Interviewer: The target is the growth inhibitor PemK from unclassified Nitrosomonadales.

Target sequence: MKMQFSPQVGDVCFCHLPEEGFAKQAKLRPVIILDAAIEDGIQYLTVAKDTSQNIDKCYLGEFVVTSSTDLRVCGLVKPTKFQLNRIEKLPLSDQWFEGKIGSLPTTLHPALVRAAQETGLI

Starting minibinder: MSERIERLIAMVERAVANGASSAPDYYVELAFEDMDPEERREIMEEILEILARDDNARVRRVARRKLRELRQ

A model of the two together, with the target as the first chain:
């Protein structure tokens, strides 16, 4: 039994994200779970990518995590921006996902909702 | 730094216990990215030695495996 991870919306997890561009390998990053769905017996997770870059700029569809308390709850070590305009839908498997590292605190749920509205996800 | 390392150990332990076995590599490399690689390796070994005696069997197994890999 290898999979003891039961992801929920708002969980922050390690993911081996596909890189864009030629010949790039997947890179391990935190992602936030936006949705989980079963299609043809396979569970898929929709995730938003993180970045530590340009934290002082919050474009449409983005939100930042900056307070030390919020970062710790999310499992993050430095200010981080989640980008809901950069999503991936990946099957829940060891190829793409490791376990949970944290979850989005309730104080940031409005920021997530706003970012999702800005990108038309809701 | 000692308080920072203690917090990092707690984050790594929690993540590894939940199946995120790459957590030691990710957190140590990110938290000390500006540090000399030899010093960062020493911190990694210190953290892994502590986690090798953790209460959680999965955490112990991952930490001991990574210690062996570092010492090859």
């Amino acid at each position: 039994m290898k999979m003891q991870f039961s992801p929920q919306v708002g969980d922050v997890c390690f993911c081996h994200l596909p890189e864009e561009g030629f010949a790039k390998q997947a890179k391990l990053r935190p992602v936030i779970i936006l949705d989980a769905a079963i299609e043809d017996g396979i569970q898929y997770l929709t995730v938003a990518k993180d970045t530590s870059q340009n934290i002082d700029k919050c474009y449409l569809g983005e939100f930042v995590v900056t307070s030390s308390t919020d970062l710790r709850v999310c499992g993050l070590v430095k200010p981080t921006k989640f980008q809901l305009n950069r999503i991936e839908k990946l099957p829940l498997s060891d190829q793409w996902f490791e376990g949970k590292i944290g979850s989005l605190p309730t104080t940031l749920h409005p920021a997530l909702v706003r970012a999702a509205q800005e990108t038309g996800l809701i | 730094m000692s308080e920072r390392i203690e917090r990092l150990i707690a984050m790594v332990e929690r993540a590894v216990a939940n199946g995120a076995s790459s957590a030691p590599d990710y957190y140590v490399e990110l938290a000390f990215e500006d540090m000399d690689p030899e010093e960062r390796r020493e911190i990694m070994e210190e953290i892994l030695e502590i986690l090798a005696r953790d209460d959680n069997a999965r955490v112990r197994r991952v930490a001991r495996r990574k210690l062996r890999e570092l010492r090859q």

Designer: All structures and mutation effects here are inferred from computer predictions, not measured.

Interviewer: The binder's Asn18, in helix 1, grazes target Gly99 and Lys100. Is Asn18→Tyr predicted to strengthen or weaken binding?

Designer: To weaken it. Tyrosine rests against target Lys100 and binder Arg7 meets target Arg72, but binder Ser21 loses its backbone hydrogen bond to target Glu98. The ring may displace the neighbouring binder loop.

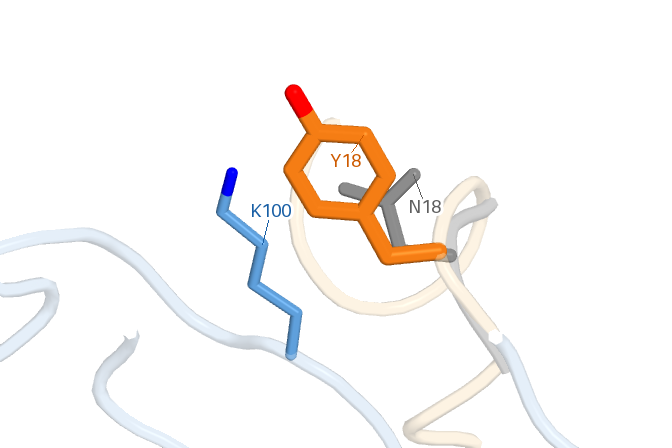
Asn18→Tyr beside target Lys100, with the old side chain gray, the new one orange and target residues blue. The close-ups each come from a single predicted structure, whose polar contacts are dashed; the text goes by what most predictions agree on, which may be fewer bonds.

Interviewer: In binder helix 2, Ser22 hydrogen-bonds to target Glu98, and Leu30 lies against target Val77 and Lys78. Is Ser22→Tyr + Leu30→Tyr likely to hurt the interaction?

Designer: Yes, it likely does. This design cannot be placed reliably on the target, so there are no contacts to interpret, and neither tyrosine can be singled out.

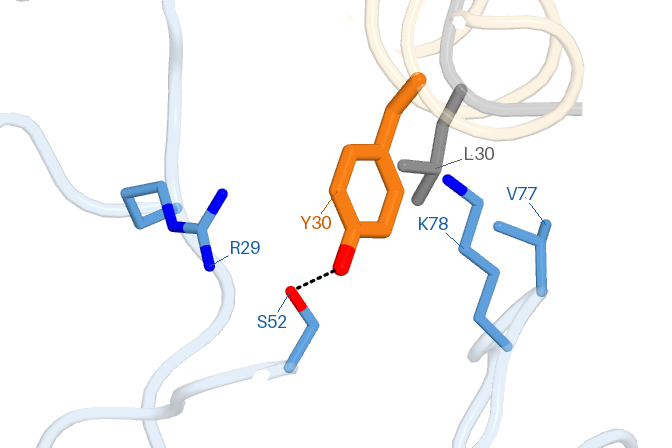
Leu30→Tyr with target Arg29, Ser52, Val77 and Lys78.

Interviewer: Binder Met11, in helix 1, covers target loop residues Gly75, Leu76 and Val77. Any binding benefit from Met11→Phe?

Designer: None; it's a predicted liability. Phenylalanine reaches target Arg72 but gives up Leu76. A rigid ring probably follows this loop less well than flexible methionine.

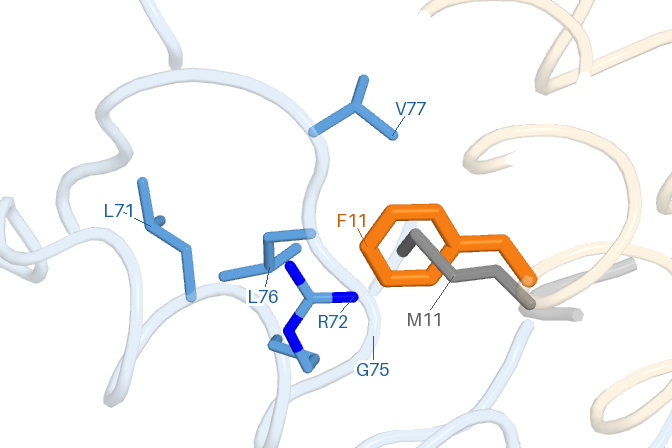
Met11→Phe with target Leu71, Arg72, Gly75, Leu76 and Val77.

Interviewer: Binder Tyr26, in helix 2, nestles against target Phe14, Leu28 and Pro30. Does Tyr26→Phe enhance predicted affinity over the incumbent, still the starting design?

Designer: No, it diminishes it. The ring loses target Leu28, and binder Tyr27 loses target Phe14. The hydroxyl may help seat the ring on this hydrophobic patch.

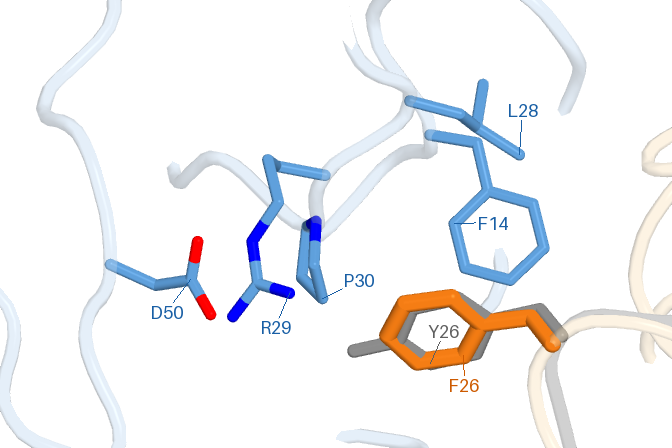
Tyr26→Phe with target Phe14, Leu28, Arg29, Pro30 and Asp50.

Interviewer: Ser22→Arg + Glu29→Arg replaces the serine bonded to target Glu98 and a helix 2 residue without lasting target contact. Is binding expected to strengthen or weaken?

Designer: To weaken. Yet Arg22 keeps the backbone bond, forms a salt bridge with target Glu98 and hydrogen-bonds to target His16, while binder Ser21 gains a bond to Glu98. These contacts don't explain the setback, and either mutation could be responsible.

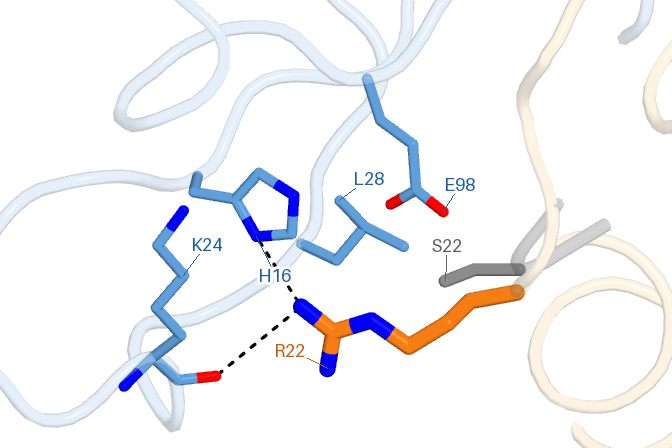
Ser22→Arg with target His16, Lys24, Leu28 and Glu98.

Interviewer: Binder Ala15, in helix 1, touches target Ile101. Is Ala15→Gly likely to hurt?

Designer: No, predicted binding stays about the same, and the incumbent stands. Glycine leaves Ile101 and only brushes target Lys100, suggesting the methyl contributes little.

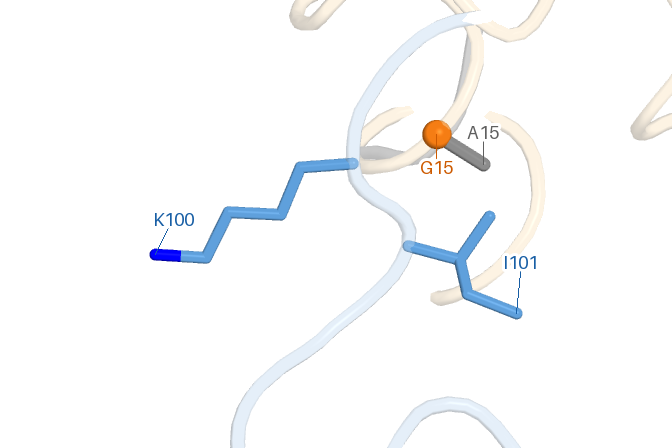
Ala15→Gly with target Lys100 and Ile101.

Interviewer: Binder Leu8, in helix 1, has no consistent target contact. Any benefit from Leu8→Ile?

Designer: Yes, a predicted benefit, making this the incumbent. Isoleucine has no consistent contact either, so the interface offers no explanation. Its branching might adjust how the helix sits.

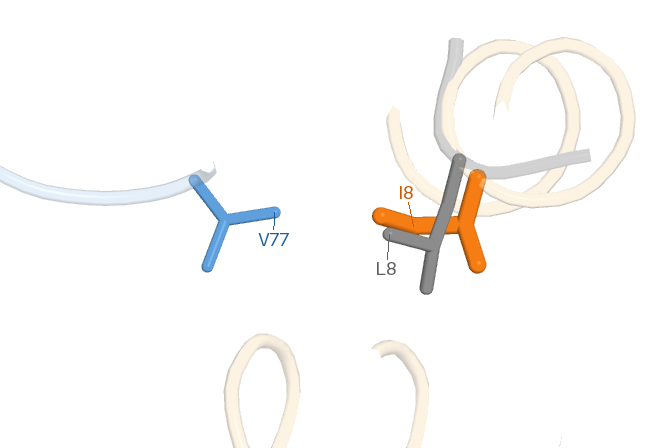
Leu8→Ile with target Val77.

Interviewer: With Ile8 in place, does Asn18→Glu, at the position skimming target Gly99 and Lys100, enhance affinity?

Designer: No, predicted affinity falls. Glutamate lies against target Lys100 without forming a salt bridge. Both it and tyrosine are larger than asparagine, so size may matter here.

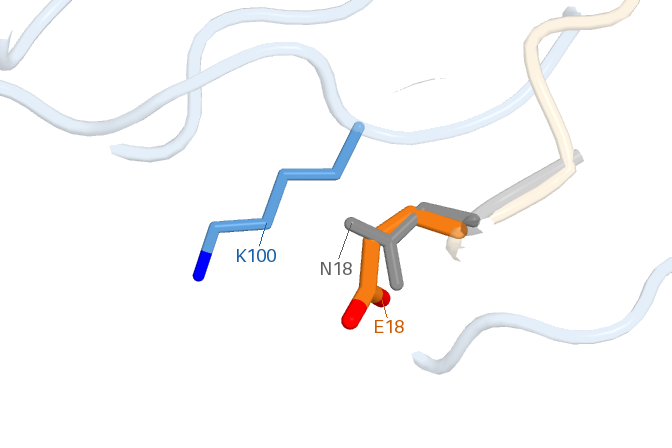
Asn18→Glu with target Lys100.

Interviewer: In this incumbent, binder Met11 rests only on target Gly75. Does Met11→Phe strengthen or weaken binding here?

Designer: It's predicted to weaken it again. The ring touches target Arg72, Gly75 and Val77, so fit probably matters more than how widely the side chain reaches.

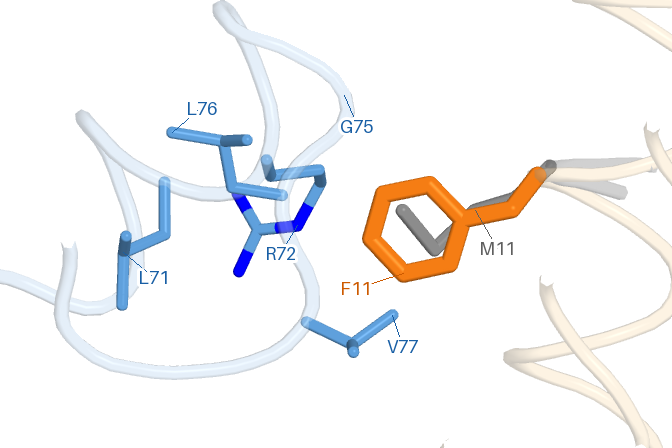
Met11→Phe among target Leu71, Arg72, Gly75, Leu76 and Val77.

Interviewer: Binder Arg7, in helix 1, has no stable target partner now, though it sits near target Arg72 in the starting design. Is Arg7→Glu likely to hurt?

Designer: No, it's expected to help, and it joins the incumbent. Glu7 forms a salt bridge with Arg72, plausibly turning repulsion between like charges into attraction.

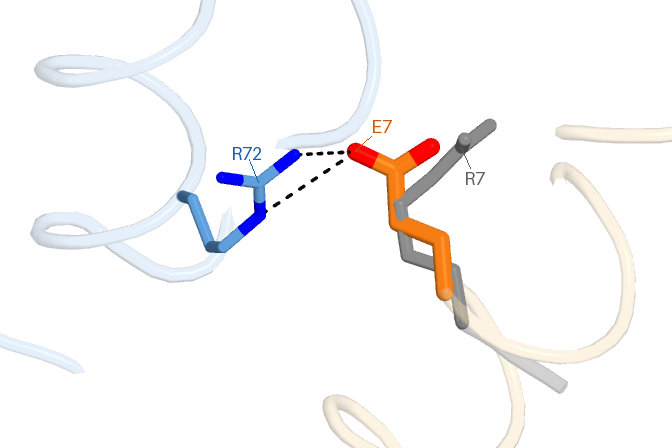
Arg7→Glu with target Arg72.

Interviewer: Binder Ser22 holds target Glu98 through both backbone and hydroxyl. Any benefit from Ser22→Gly?

Designer: None; predicted binding suffers. Only the backbone bond survives, and binder Ala15 and Asn18 lose their packing against target Ile101 and Lys100, respectively. The missing hydroxyl and glycine's flexibility may both loosen this region.

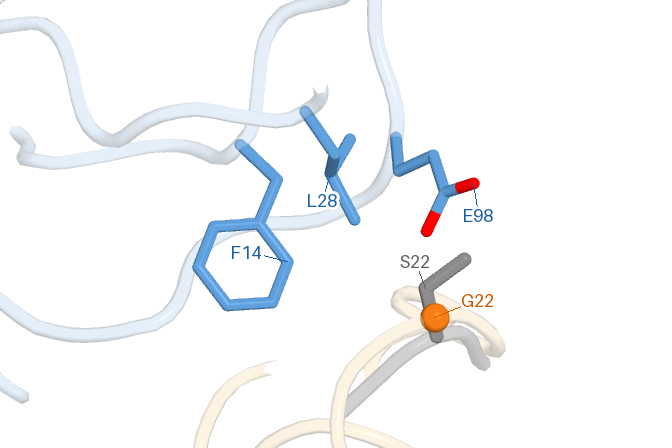
Ser22→Gly with target Phe14, Leu28 and Glu98.

Interviewer: Binder Met11 now spans target Gly75 to Val77, while binder Leu30 meets Val77 and Lys78. Does Met11→Ser + Leu30→Trp enhance affinity over the incumbent?

Designer: No, predicted affinity drops sharply. Tryptophan adds target Pro30 and Leu76, and binder Ile8 reaches Val77, but Ser11 hardly touches that valine. The binder also loses Glu7's salt bridge, Arg14's bond to the backbone of target Ile101, and Asn18's contact with target Lys100. Lost methionine packing or added tryptophan bulk could be shifting helix 1.

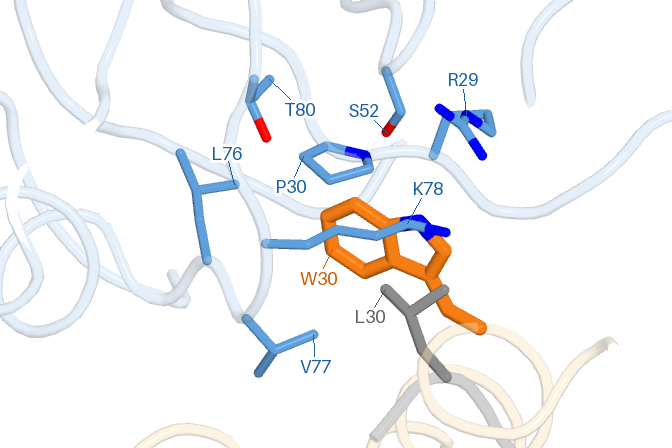
Leu30→Trp with target residues including Pro30, Leu76, Val77 and Lys78.

Interviewer: Binder Arg58, in helix 4, leans on target Met3. Is Arg58→Thr predicted to strengthen or weaken binding?

Designer: Neither, so it isn't kept. Threonine loses that contact, which is apparently dispensable.

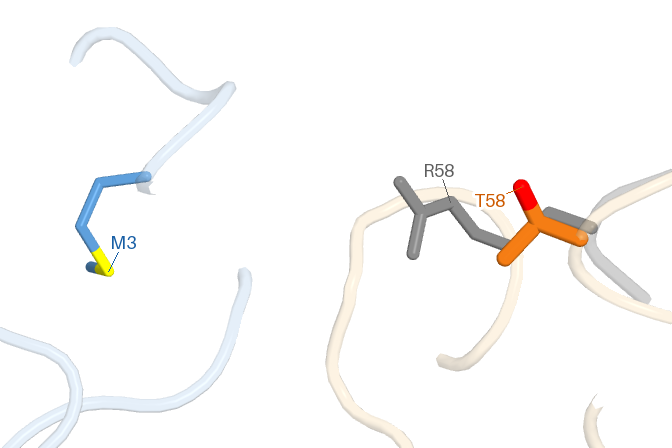
Arg58→Thr with target Met3.

Interviewer: In the binder's loops, Ser21 bonds through its backbone to target Glu98, and Met35 has no regular target contact. Is Ser21→Asp + Met35→Leu likely to hurt?

Designer: No, predicted binding improves, and both enter the incumbent. Asp21 keeps the backbone bond, Leu35 finds no partner, and binder Tyr27 loses target Phe14. The contacts don't account for the gain, and neither mutation can take sole credit.

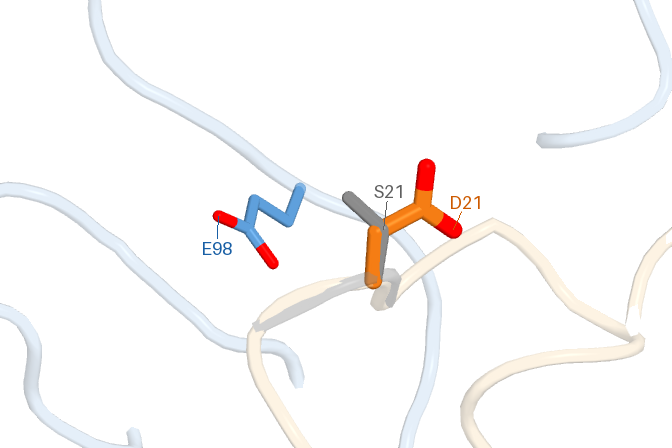
Ser21→Asp with target Glu98.

Interviewer: Binder Ala15 still sits against target Ile101. Any benefit from Ala15→Thr?

Designer: None; it's a predicted liability. Threonine keeps Ile101, while binder Asn18 trades packing against target Lys100 for a bond to its backbone. Since glycine is tolerated, the extra branched bulk may be the trouble.

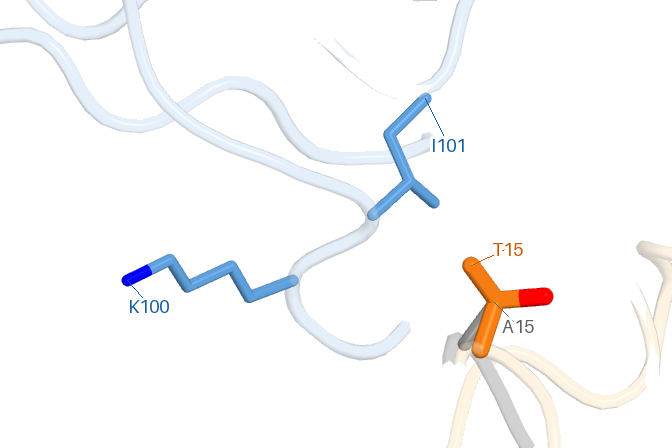
Ala15→Thr with target Lys100 and Ile101.

Interviewer: Binder Ala10, in helix 1, just reaches target Arg72. Does Ala10→Glu enhance affinity?

Designer: No, predicted affinity is comparable, so alanine stays. Glu10 forms a salt bridge with Arg72, perhaps adding little because the binder already offers Glu7.

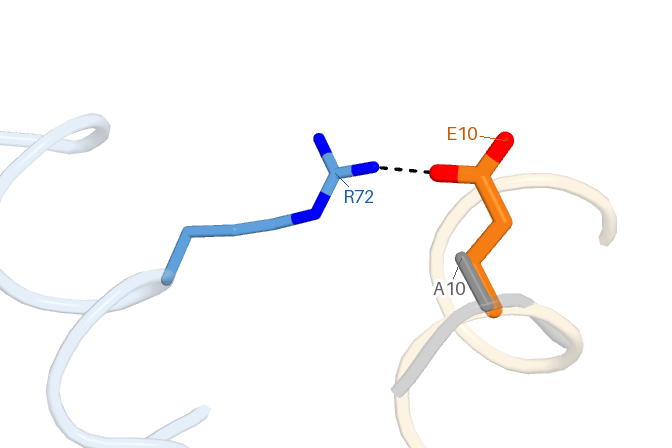
Ala10→Glu with target Arg72.

Interviewer: Which design comes out best overall?

Designer: The one carrying Arg7→Glu + Leu8→Ile + Ser21→Asp + Met35→Leu. It is predicted to bind far better than the start, with a confidently modelled interface.

Final sequence: MSERIEEIIAMVERAVANGADSAPDYYVELAFEDLDPEERREIMEEILEILARDDNARVRRVARRKLRELRQ

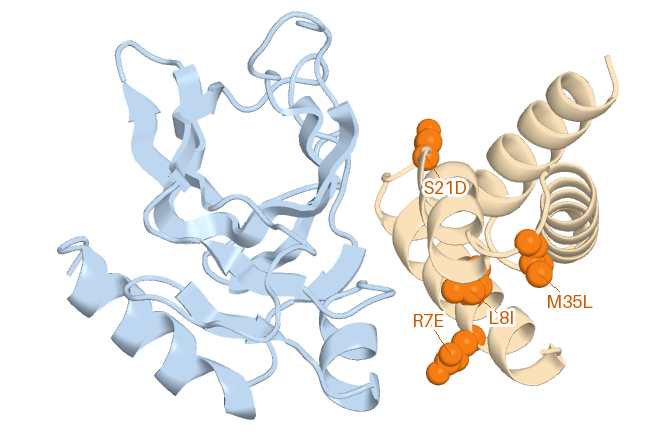
The final complex, with the target pale blue, the binder pale orange and side chains that differ from the start as orange spheres.

Interviewer: What does this target want from a binder?

Designer: The predictions favor well-fitted hydrophobic packing: flexible Met11 across target Gly75 to Val77, and Tyr26, hydroxyl included, against target Phe14, Leu28 and Pro30. Binder Tyr27 and Leu30 also cover the Val77 loop, though no design isolates their contributions.

At target Glu98 and Gly99, they favor backbone hydrogen bonds from binder Gly19, Asp21 and Ser22, plus that serine's small hydroxyl side chain. Three unvaried binder residues add polar contacts: Arg4 to the backbone of target Val77, Arg14 to those of target Arg72 and Ile101, and Glu33 to target Lys78.

They also favor glutamate over arginine at binder position 7, although its salt bridge to target Arg72 doesn't persist in the final model. Ile8 and the Asp21 and Leu35 pair help for unclear reasons. They argue against phenylalanine at binder positions 11 or 26, glycine at 22, and extra bulk at 15 or 18. Added contacts alone are a poor guide, as several designs gain them and still lose predicted affinity.